# Exploring a minibinder's interface with AF_0758

The target is AF_0758, an uncharacterized protein from Archaeoglobus fulgidus.

Target sequence: NTMTEDMKRSVMSQSLEQSFKKIQYIIHSVSFGEVPSQAVEIELQGGTLTLDKSDPEFIVAFVNYTETNPSNLPCGRVPNSVPLCINLSTGRLYTACTHTGYNFSACTLNHTIGKIVYRYKDWFLTLEAGSVFSKYSNQDYSKLLYEPRILYNATLSTPGKRFLVMTIPLLDGELSIGGSGRFRFVLNEGNSNVSLISVSNLGQDFNDAYVILRGTENKDAWCRFFERSGDVFNTTLDDTKTSYRRCSNSENAMASIKLSNVHEIIVIFRQVLFST

Starting binder sequence: SDRYEIRVRTNDPWLARMIALEIQYLAYLMGYEVTIVIEGDEVRIRFRGDPDELEEFLDAIRYIAQMFAQRLAWYLGKPTPEITVTVHTEDS

A model of the two together, with the target as the first chain:
């Protein structure tokens, strides 16, 4: 009975989505030391839940369009950054800029931040960068269920000056569970390192900043989130009225934000460890 | 529904930014649409609702601001600043 199967999938998806909302909350709580460790129980209902530590990458790049040698940039102004060359269409990083490509010198921060993925048949539920997405394998769409912790709807009182603040969980450890029934895993506070970037007077040394999420299956949902916040994020989206080309090159599974009018950028990375 | 401006004075411009992030996320979770402006060490949150919604939002803001001020001050290696939360009704 197709109607009975549709009802079962609806109940299942609601249950798993609620479980991911709880996981998102717990990740934030463990990240800031409210509790050092917290157990999660989840009913997997025949699916699998895995930690993928290889994707996505989170990149913050402070770009100078005219400097051809990254080592000439004042990357001391961007704490913990490395002078590298970045290809803004792919998000790939190189040690040298070639004169034949549109690769630009930048002070860069790059972290592989990981994701957890629930899979049941053609349905995927993903937590990455503090956000939760739902996607079916036969569709090009992802649905953003729970937003990331990015301050995008605010200004400084100083005219024409905006700021960006975000917290990005780094997911590490071990998680690979699956089957029917109830399963348990633990989320633990990682090392206490905090990566902070604060850059003011950006235009003195850099033309623009970019925030890039590379290796995501959810680039269209990320792009819609960034577009909704467009007056803060000066995104360079393709506005050709095909509606689904508003973000970066689809071949590279990338979403990016160009930040041209941001006075200050603060990013906090906090490690969270999964164990069974 | 009435228009309110909630002001959170953090006594630390750095912490004002971090606390503003948490307040925006709290508003998102509660289903409230807000406008946030930061003036020095003060976060100003414009909110539209009825008095019950205001009290609920205000209670949550006080809790979040106090909790995260302590944690963020610790992470940043700074003394925990005093947090003051006030409410102003906007003229119609």
């Amino acid at each position: 009975n197709t109607m009975t199967e549709d009802m079962k999938r609806s109940v299942m998806s609601q249950s798993l989505e609620q479980s991911f909302k709880k996981i998102q909350y717990i990740i934030h709580s463990v990240s800031f030391g409210e509790v050092p460790s917290q157990a999660v129980e989840i009913e997997l209902q025949g699916g699998t839940l895995t930690l993928d530590k290889s994707d996505p990458e989170f990149i913050v790049a402070f770009v100078n369009y005219t400097e051809t040698n990254p080592s000439n940039l004042p990357c001391g102004r961007v704490p913990n950054s490395v002078p590298l060359c970045i290809n803004l269409s792919t998000g790939r990083l190189y040690t040298a800029c070639t004169h034949t490509g549109y690769n630009f010198s930048a002070c860069t921060l790059n972290h592989t931040i990981g994701k957890i993925v629930y899979r049941y048949k053609d349905w995927f539920l993903t937590l990455e960068a503090g956000s939760v997405f739902s996607k079916y394998s036969n569709q090009d769409y992802s649905k953003l269920l729970y937003e990331p912790r990015i301050l995008y709807n605010a200004t400084l009182s100083t005219p024409g000056k905006r700021f960006l603040v975000m917290t990005i969980p780094l997911l590490d450890g071990e998680l690979s569970i699956g089957g029917s029934g109830r399963f348990r895993f633990v989320l633990n506070e990682g090392n206490s390192n905090v990566s902070l970037i604060s850059v003011s007077n950006l235009g003195q040394d850099f033309n623009d900043a970019y925030v890039i999420l590379r290796g995501t299956e959810n680039k269209d949902a990320w792009c819609r989130f960034f577009e909704r916040s467009g007056d803060v994020f000066n995104t360079t989206l393709d506005d050709t009225k095909t509606s689904y080309r508003r973000c970066s090159n689809s071949e590279n599974a990338m979403a990016s934000i160009k930040l041209s009018n941001v006075h200050e950028i603060i990013v906090i990375f906090r490690q969270v460890l999964f164990s069974t | 529904s009435d228009r309110y401006e909630i002001r959170v004075r953090t006594n630390d411009p750095w912490l004002a930014r971090m606390i503003a992030l948490e307040i925006q996320y709290l508003a998102y979770l509660m289903g409230y649409e807000v406008t946030i402006v930061i003036e020095g060490d003060e976060v100003r949150i414009r909110f539209r609702g009825d008095p019950d919604e205001l009290e609920e939002f205000l209670d949550a803001i006080r809790y979040i601001a106090q909790m995260f001020a302590q944690r963020l001050a610790w992470y940043l290696g700074k003394p925990t600043p005093e947090i003051t939360v006030t409410v102003h009704t906007e003229d119609s």

Every structure and every effect on binding described here comes from computation, not from an experiment.

## 1. L29F and L76V

The starting binder is our first parent sequence. Neither Leu29, in its first helix, nor Leu76, in its second, touches the target consistently. Let's talk about substituting both: the pair is predicted to hurt binding badly.

The variant has no reliable docked position, and the parent's contacts don't explain why. Valine favors helices less than leucine does, and phenylalanine needs more room, but neither substitution can be blamed individually.

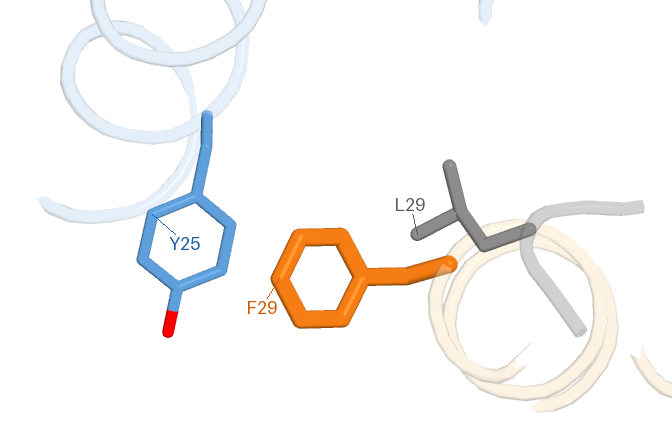
L29F beside target Tyr25, with the old side chain in gray, the new one in orange and the target in blue. The close-ups each come from a single predicted structure, whose polar contacts are dashed; some don't hold up in repeat predictions, and the text doesn't count them.

## 2. I38M

Binder Ile38, on the second strand, forms backbone hydrogen bonds with target Thr155 and Ser157 and rests against Leu156 and Phe163. Predicted binding strength for the I38M variant is far lower than for the parent sequence.

The binder's placement becomes uncertain. Methionine is also hydrophobic, but it lacks the beta branching that probably helps isoleucine keep this strand paired with the target.

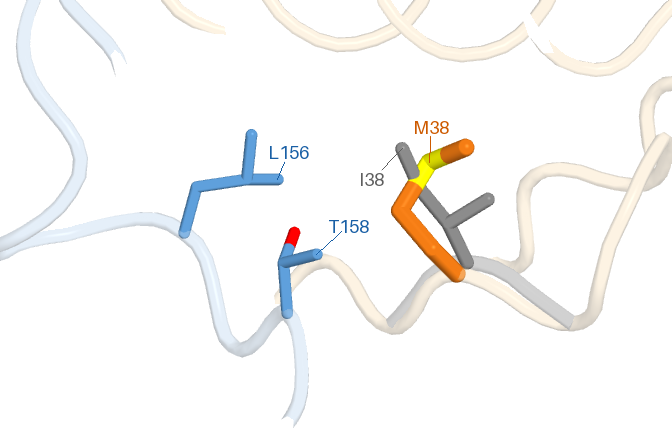
I38M with target Leu156 and Thr158, the old binder overlaid on the new pose.

## 3. L21V and Y75Q

Binder Leu21, in the first helix, nestles among target Arg149, Ile150, Leu151, Val165 and Met166. Binder Tyr75, in the second, leans on target Arg270. Consider L21V with Y75Q, which together worsen modeled binding.

Val21 no longer reaches target Ile150 or Met166, and Gln75 only grazes target Ser192 and Arg270. Binder Tyr25 also loses its hold on target Glu147. Looser packing at either substituted position could account for the decline.

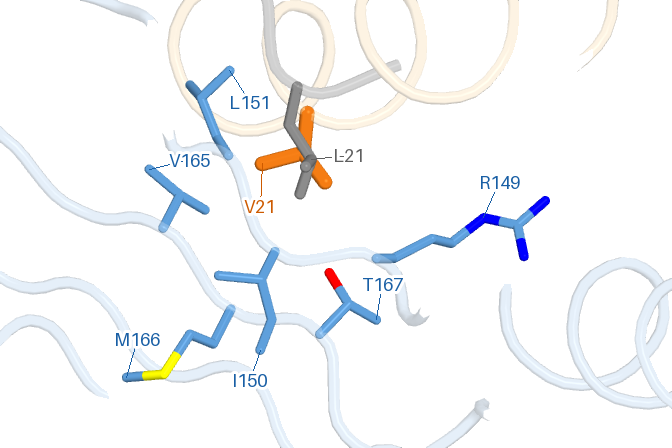
L21V among target Arg149, Ile150, Leu151, Val165, Met166 and Thr167.

## 4. R71F

Arg71, in the binder's second helix, lies against target Phe32 and Glu34. Modeling suggests that, upon R71F, the binder loses much of its affinity.

No convincing complex emerges. Arginine offers both a hydrocarbon stretch for an aromatic neighbor and a positive tip for an acidic one, so a rigid, uncharged ring may suit this mixed surface poorly.

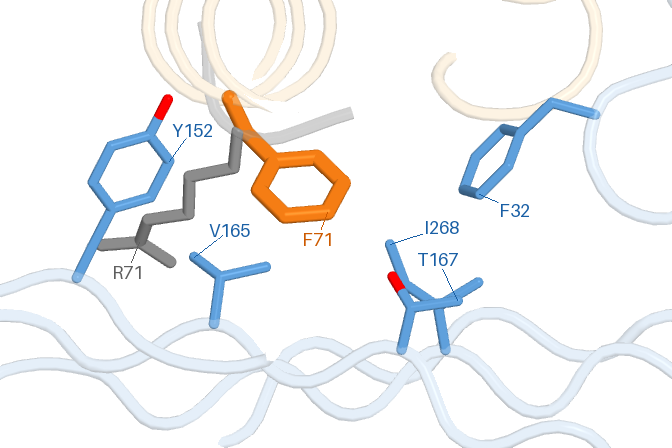
R71F with target Phe32, Tyr152, Val165, Thr167 and Ile268, the old binder overlaid on the new pose.

## 5. I38V

Back at binder Ile38, next to target Leu156 and Phe163, let's talk about I38V, which keeps the branching and removes one carbon. It is predicted to hurt binding severely.

Again the binder cannot be placed with confidence. Since methionine also fares badly, this position seems to need isoleucine's particular combination of size and shape.

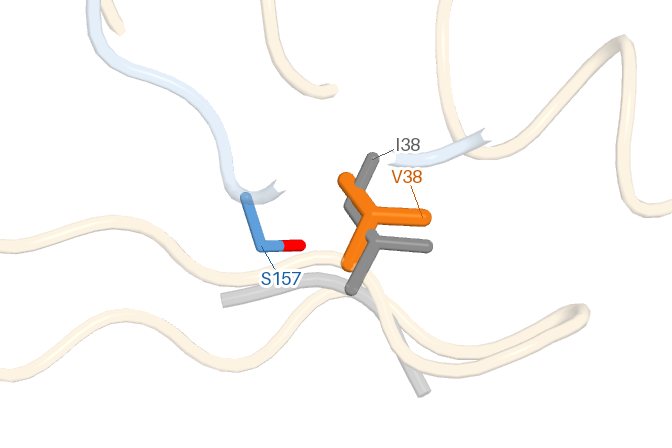
I38V with target Ser157, the old binder overlaid on the new pose.

## 6. L29E and M67R

Binder Leu29 has no regular partner on the target, while Met67, in the second helix, touches target Glu34. Computed binding strength for the variant with L29E and M67R is higher than for the parent sequence, and both substitutions carry forward.

Glu29 forms a salt bridge with target Lys21, which also gains a hydrogen bond from binder Tyr25. Arg67 makes no lasting contact in this model. The new charge pair is a plausible explanation, although the two substitutions are not tested separately.

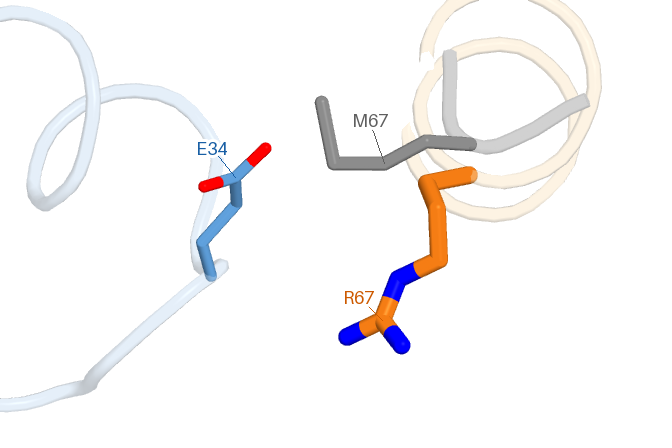
M67R beside target Glu34.

## 7. E39Y

Glu39, on the binder's second strand, sits against target Ser157. Consider E39Y, which leaves predicted binding about where it was.

Tyr39 touches the same serine, with a few contacts shifting elsewhere. An acid and an aromatic ring serve about equally, suggesting that this position is fairly undemanding. The parent sequence keeps Glu39.

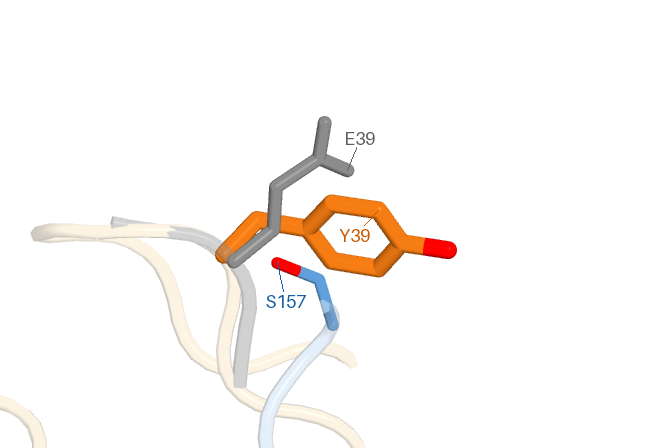
E39Y beside target Ser157.

## 8. R17H and R67M

Binder Arg17, in the first helix, forms a salt bridge with target Glu264 and touches Ile266, whereas binder Arg67 has no stable partner. Modeling suggests that, with R17H and R67M together, affinity falls sharply.

The variant lacks a dependable binding position. Histidine is shorter than arginine and mostly neutral, so it would struggle to preserve the salt bridge. That makes R17H the likelier cause, since the starting binder docks with Met67, but a contribution from R67M cannot be excluded.

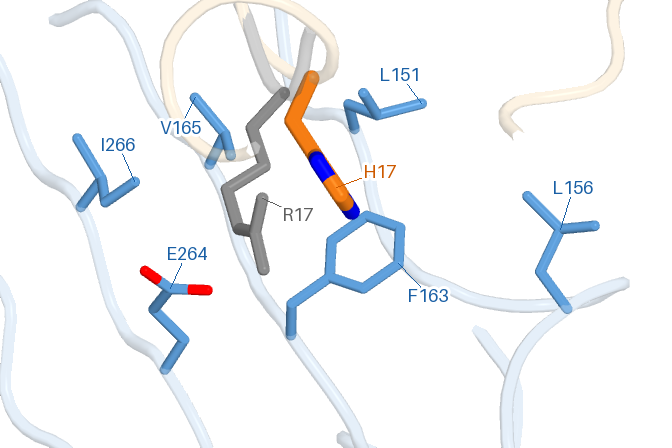
R17H with target Leu151, Leu156, Phe163, Val165, Glu264 and Ile266.

## 9. Y28N

Tyr28, in the binder's first helix, lies along target Glu147 and hydrogen bonds to its backbone. Let's talk about Y28N: it is expected to weaken binding greatly.

Asn28 hardly reaches Glu147. Farther away, binder Trp14 loses target Leu196 and Ile266, and binder Met18 loses target Val165, though some new contacts appear. Asparagine can form hydrogen bonds, but is probably too short to replace tyrosine here.

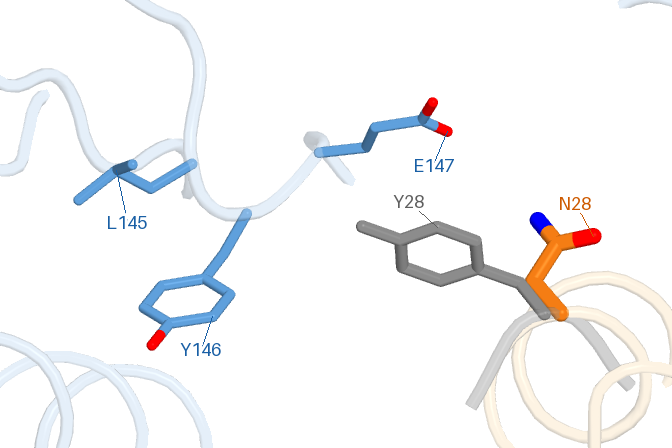
Y28N with target Leu145, Tyr146 and Glu147.

## 10. M18L

Binder Met18, in the first helix, meets a hydrophobic patch at target Val165 and Ile268. Predicted binding strength for the M18L variant seems slightly higher than for the parent sequence, so it becomes the new parent.

Leu18 keeps the Ile268 contact but not the one with Val165, so added contacts don't explain the small gain. Leucine's lower flexibility may make it less costly to fix in place.

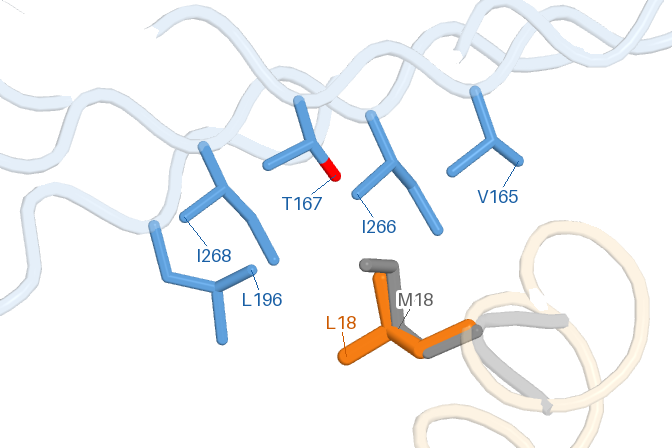
M18L with target Val165, Thr167, Leu196, Ile266 and Ile268.

## 11. L21Y

Binder Leu21 still sits between target residues Arg149 to Leu151 and the strand bearing Val165 and Met166. Consider L21Y, which makes modeled binding far worse.

No trustworthy arrangement of the two proteins results. Tyrosine's bulky, polar-tipped ring probably cannot fit. Alongside the earlier variant containing the smaller valine, this suggests a site sized for leucine.

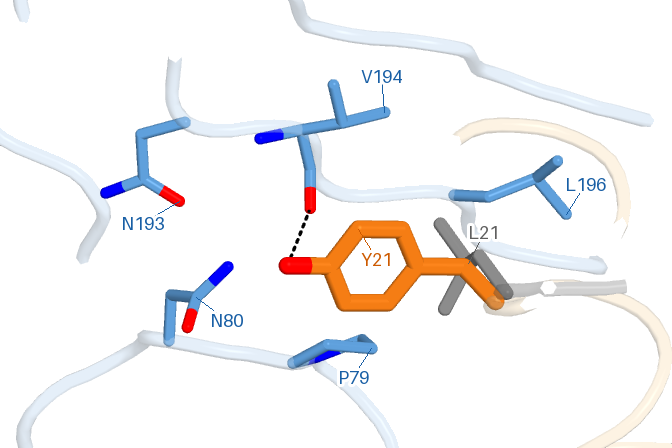
L21Y with target Pro79, Asn80, Asn193, Val194 and Leu196, the old binder overlaid on the new pose.

## 12. Q70R

Gln70, in the binder's second helix, makes no persistent contact with the target. Modeling suggests that, upon Q70R, the binder gains affinity, and the substitution joins the parent sequence.

Arg70 lies against target Glu34 and forms a salt bridge with it. Nearby, binder Phe68 picks up target Ser29 and binder Leu72 picks up target Phe32, although binder Glu22 loses its salt bridge to target Arg149. The longer, positive side chain probably helps anchor this helix.

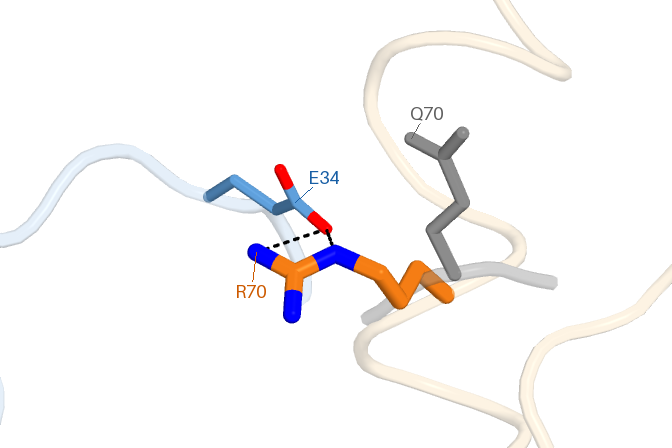
Q70R beside target Glu34.

## 13. E29D

Binder Glu29 pairs with target Lys21. Let's talk about E29D, which shortens the acid by one carbon. It makes essentially no difference to predicted binding.

Asp29 preserves the salt bridge, perhaps because the flexible lysine adapts to either length. Charge seems to matter more than reach here. The parent sequence retains Glu29.

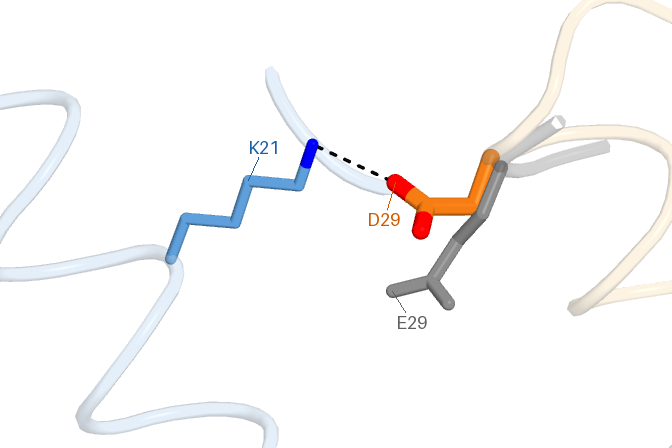
E29D beside target Lys21.

## 14. I36M and F68Q

Binder Ile36, on the second strand, touches target Ala154 and pairs with the backbone of Thr155. Binder Phe68, in the second helix, covers target His28, Ser29, Phe32 and Gly33. Computed binding strength with I36M and F68Q is lower than for the parent sequence, so neither is kept.

Met36 retains its partners and adds target Asn153, while Gln68 holds on to nothing consistently. Losing the aromatic packing is the likelier cause, though this variant cannot separate the two effects.

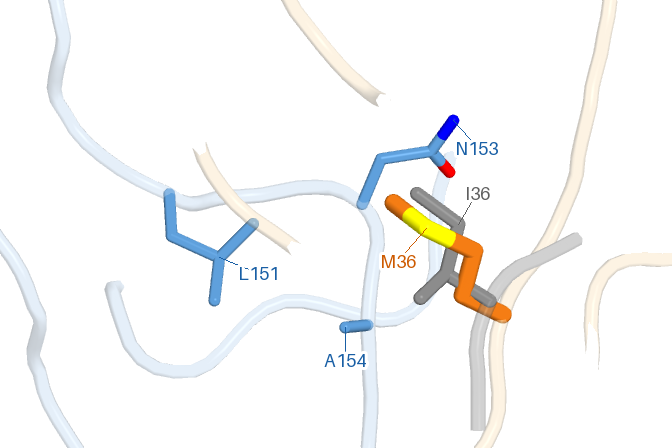
I36M with target Leu151, Asn153 and Ala154.

## What this target wants from a binder

The best design overall is variant 12, which carries M18L, L29E, M67R and Q70R. Its interface is modeled with confidence, and its predicted binding is far better than that of the starting binder.

Final sequence: SDRYEIRVRTNDPWLARLIALEIQYLAYEMGYEVTIVIEGDEVRIRFRGDPDELEEFLDAIRYIAQRFARRLAWYLGKPTPEITVTVHTEDS

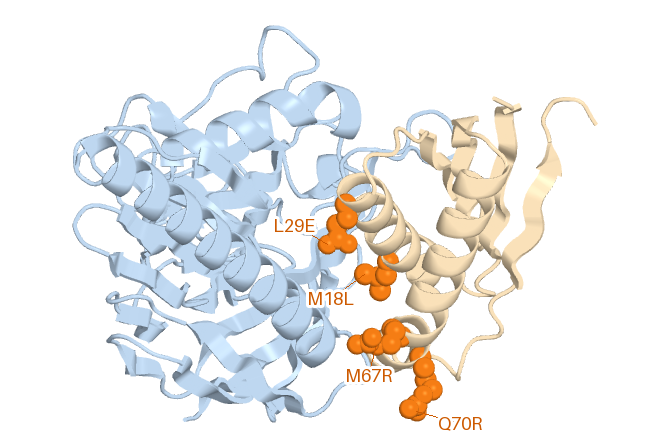
The whole final complex, with the target in pale blue, the binder in pale orange and side chains that differ from the start as orange spheres.

The predictions favor a first helix with well-fitted hydrophobic side chains: Leu21 against target Leu151 and Val165, and Trp14 and Leu18 near target Ile266. Around them, binder Tyr28 reaches the backbone of target Glu147, and binder Gln24 hydrogen bonds to the same loop. The binder's second strand pairs with target Thr155 and Ser157, with isoleucine strongly preferred to methionine or valine at position 38. On the second helix, an aromatic residue at 68 appears to suit the surface around target Phe32.

They also favor complementary charges: binder Arg17 for target Glu264, either acid at binder position 29 for target Lys21, and binder Arg70 for target Glu34. In the final model, binder Arg71 pairs with target Glu189, and binder Arg67 hydrogen bonds to target Tyr25.

Binder position 39 seems open to variation. The predictions argue most clearly against tyrosine at 21, phenylalanine at 71, a short side chain at 28 and reshaping Ile38. Paired substitutions add more tentative warnings against shrinking Leu21, removing the charge at 17 and giving up the rings at 68 and 75.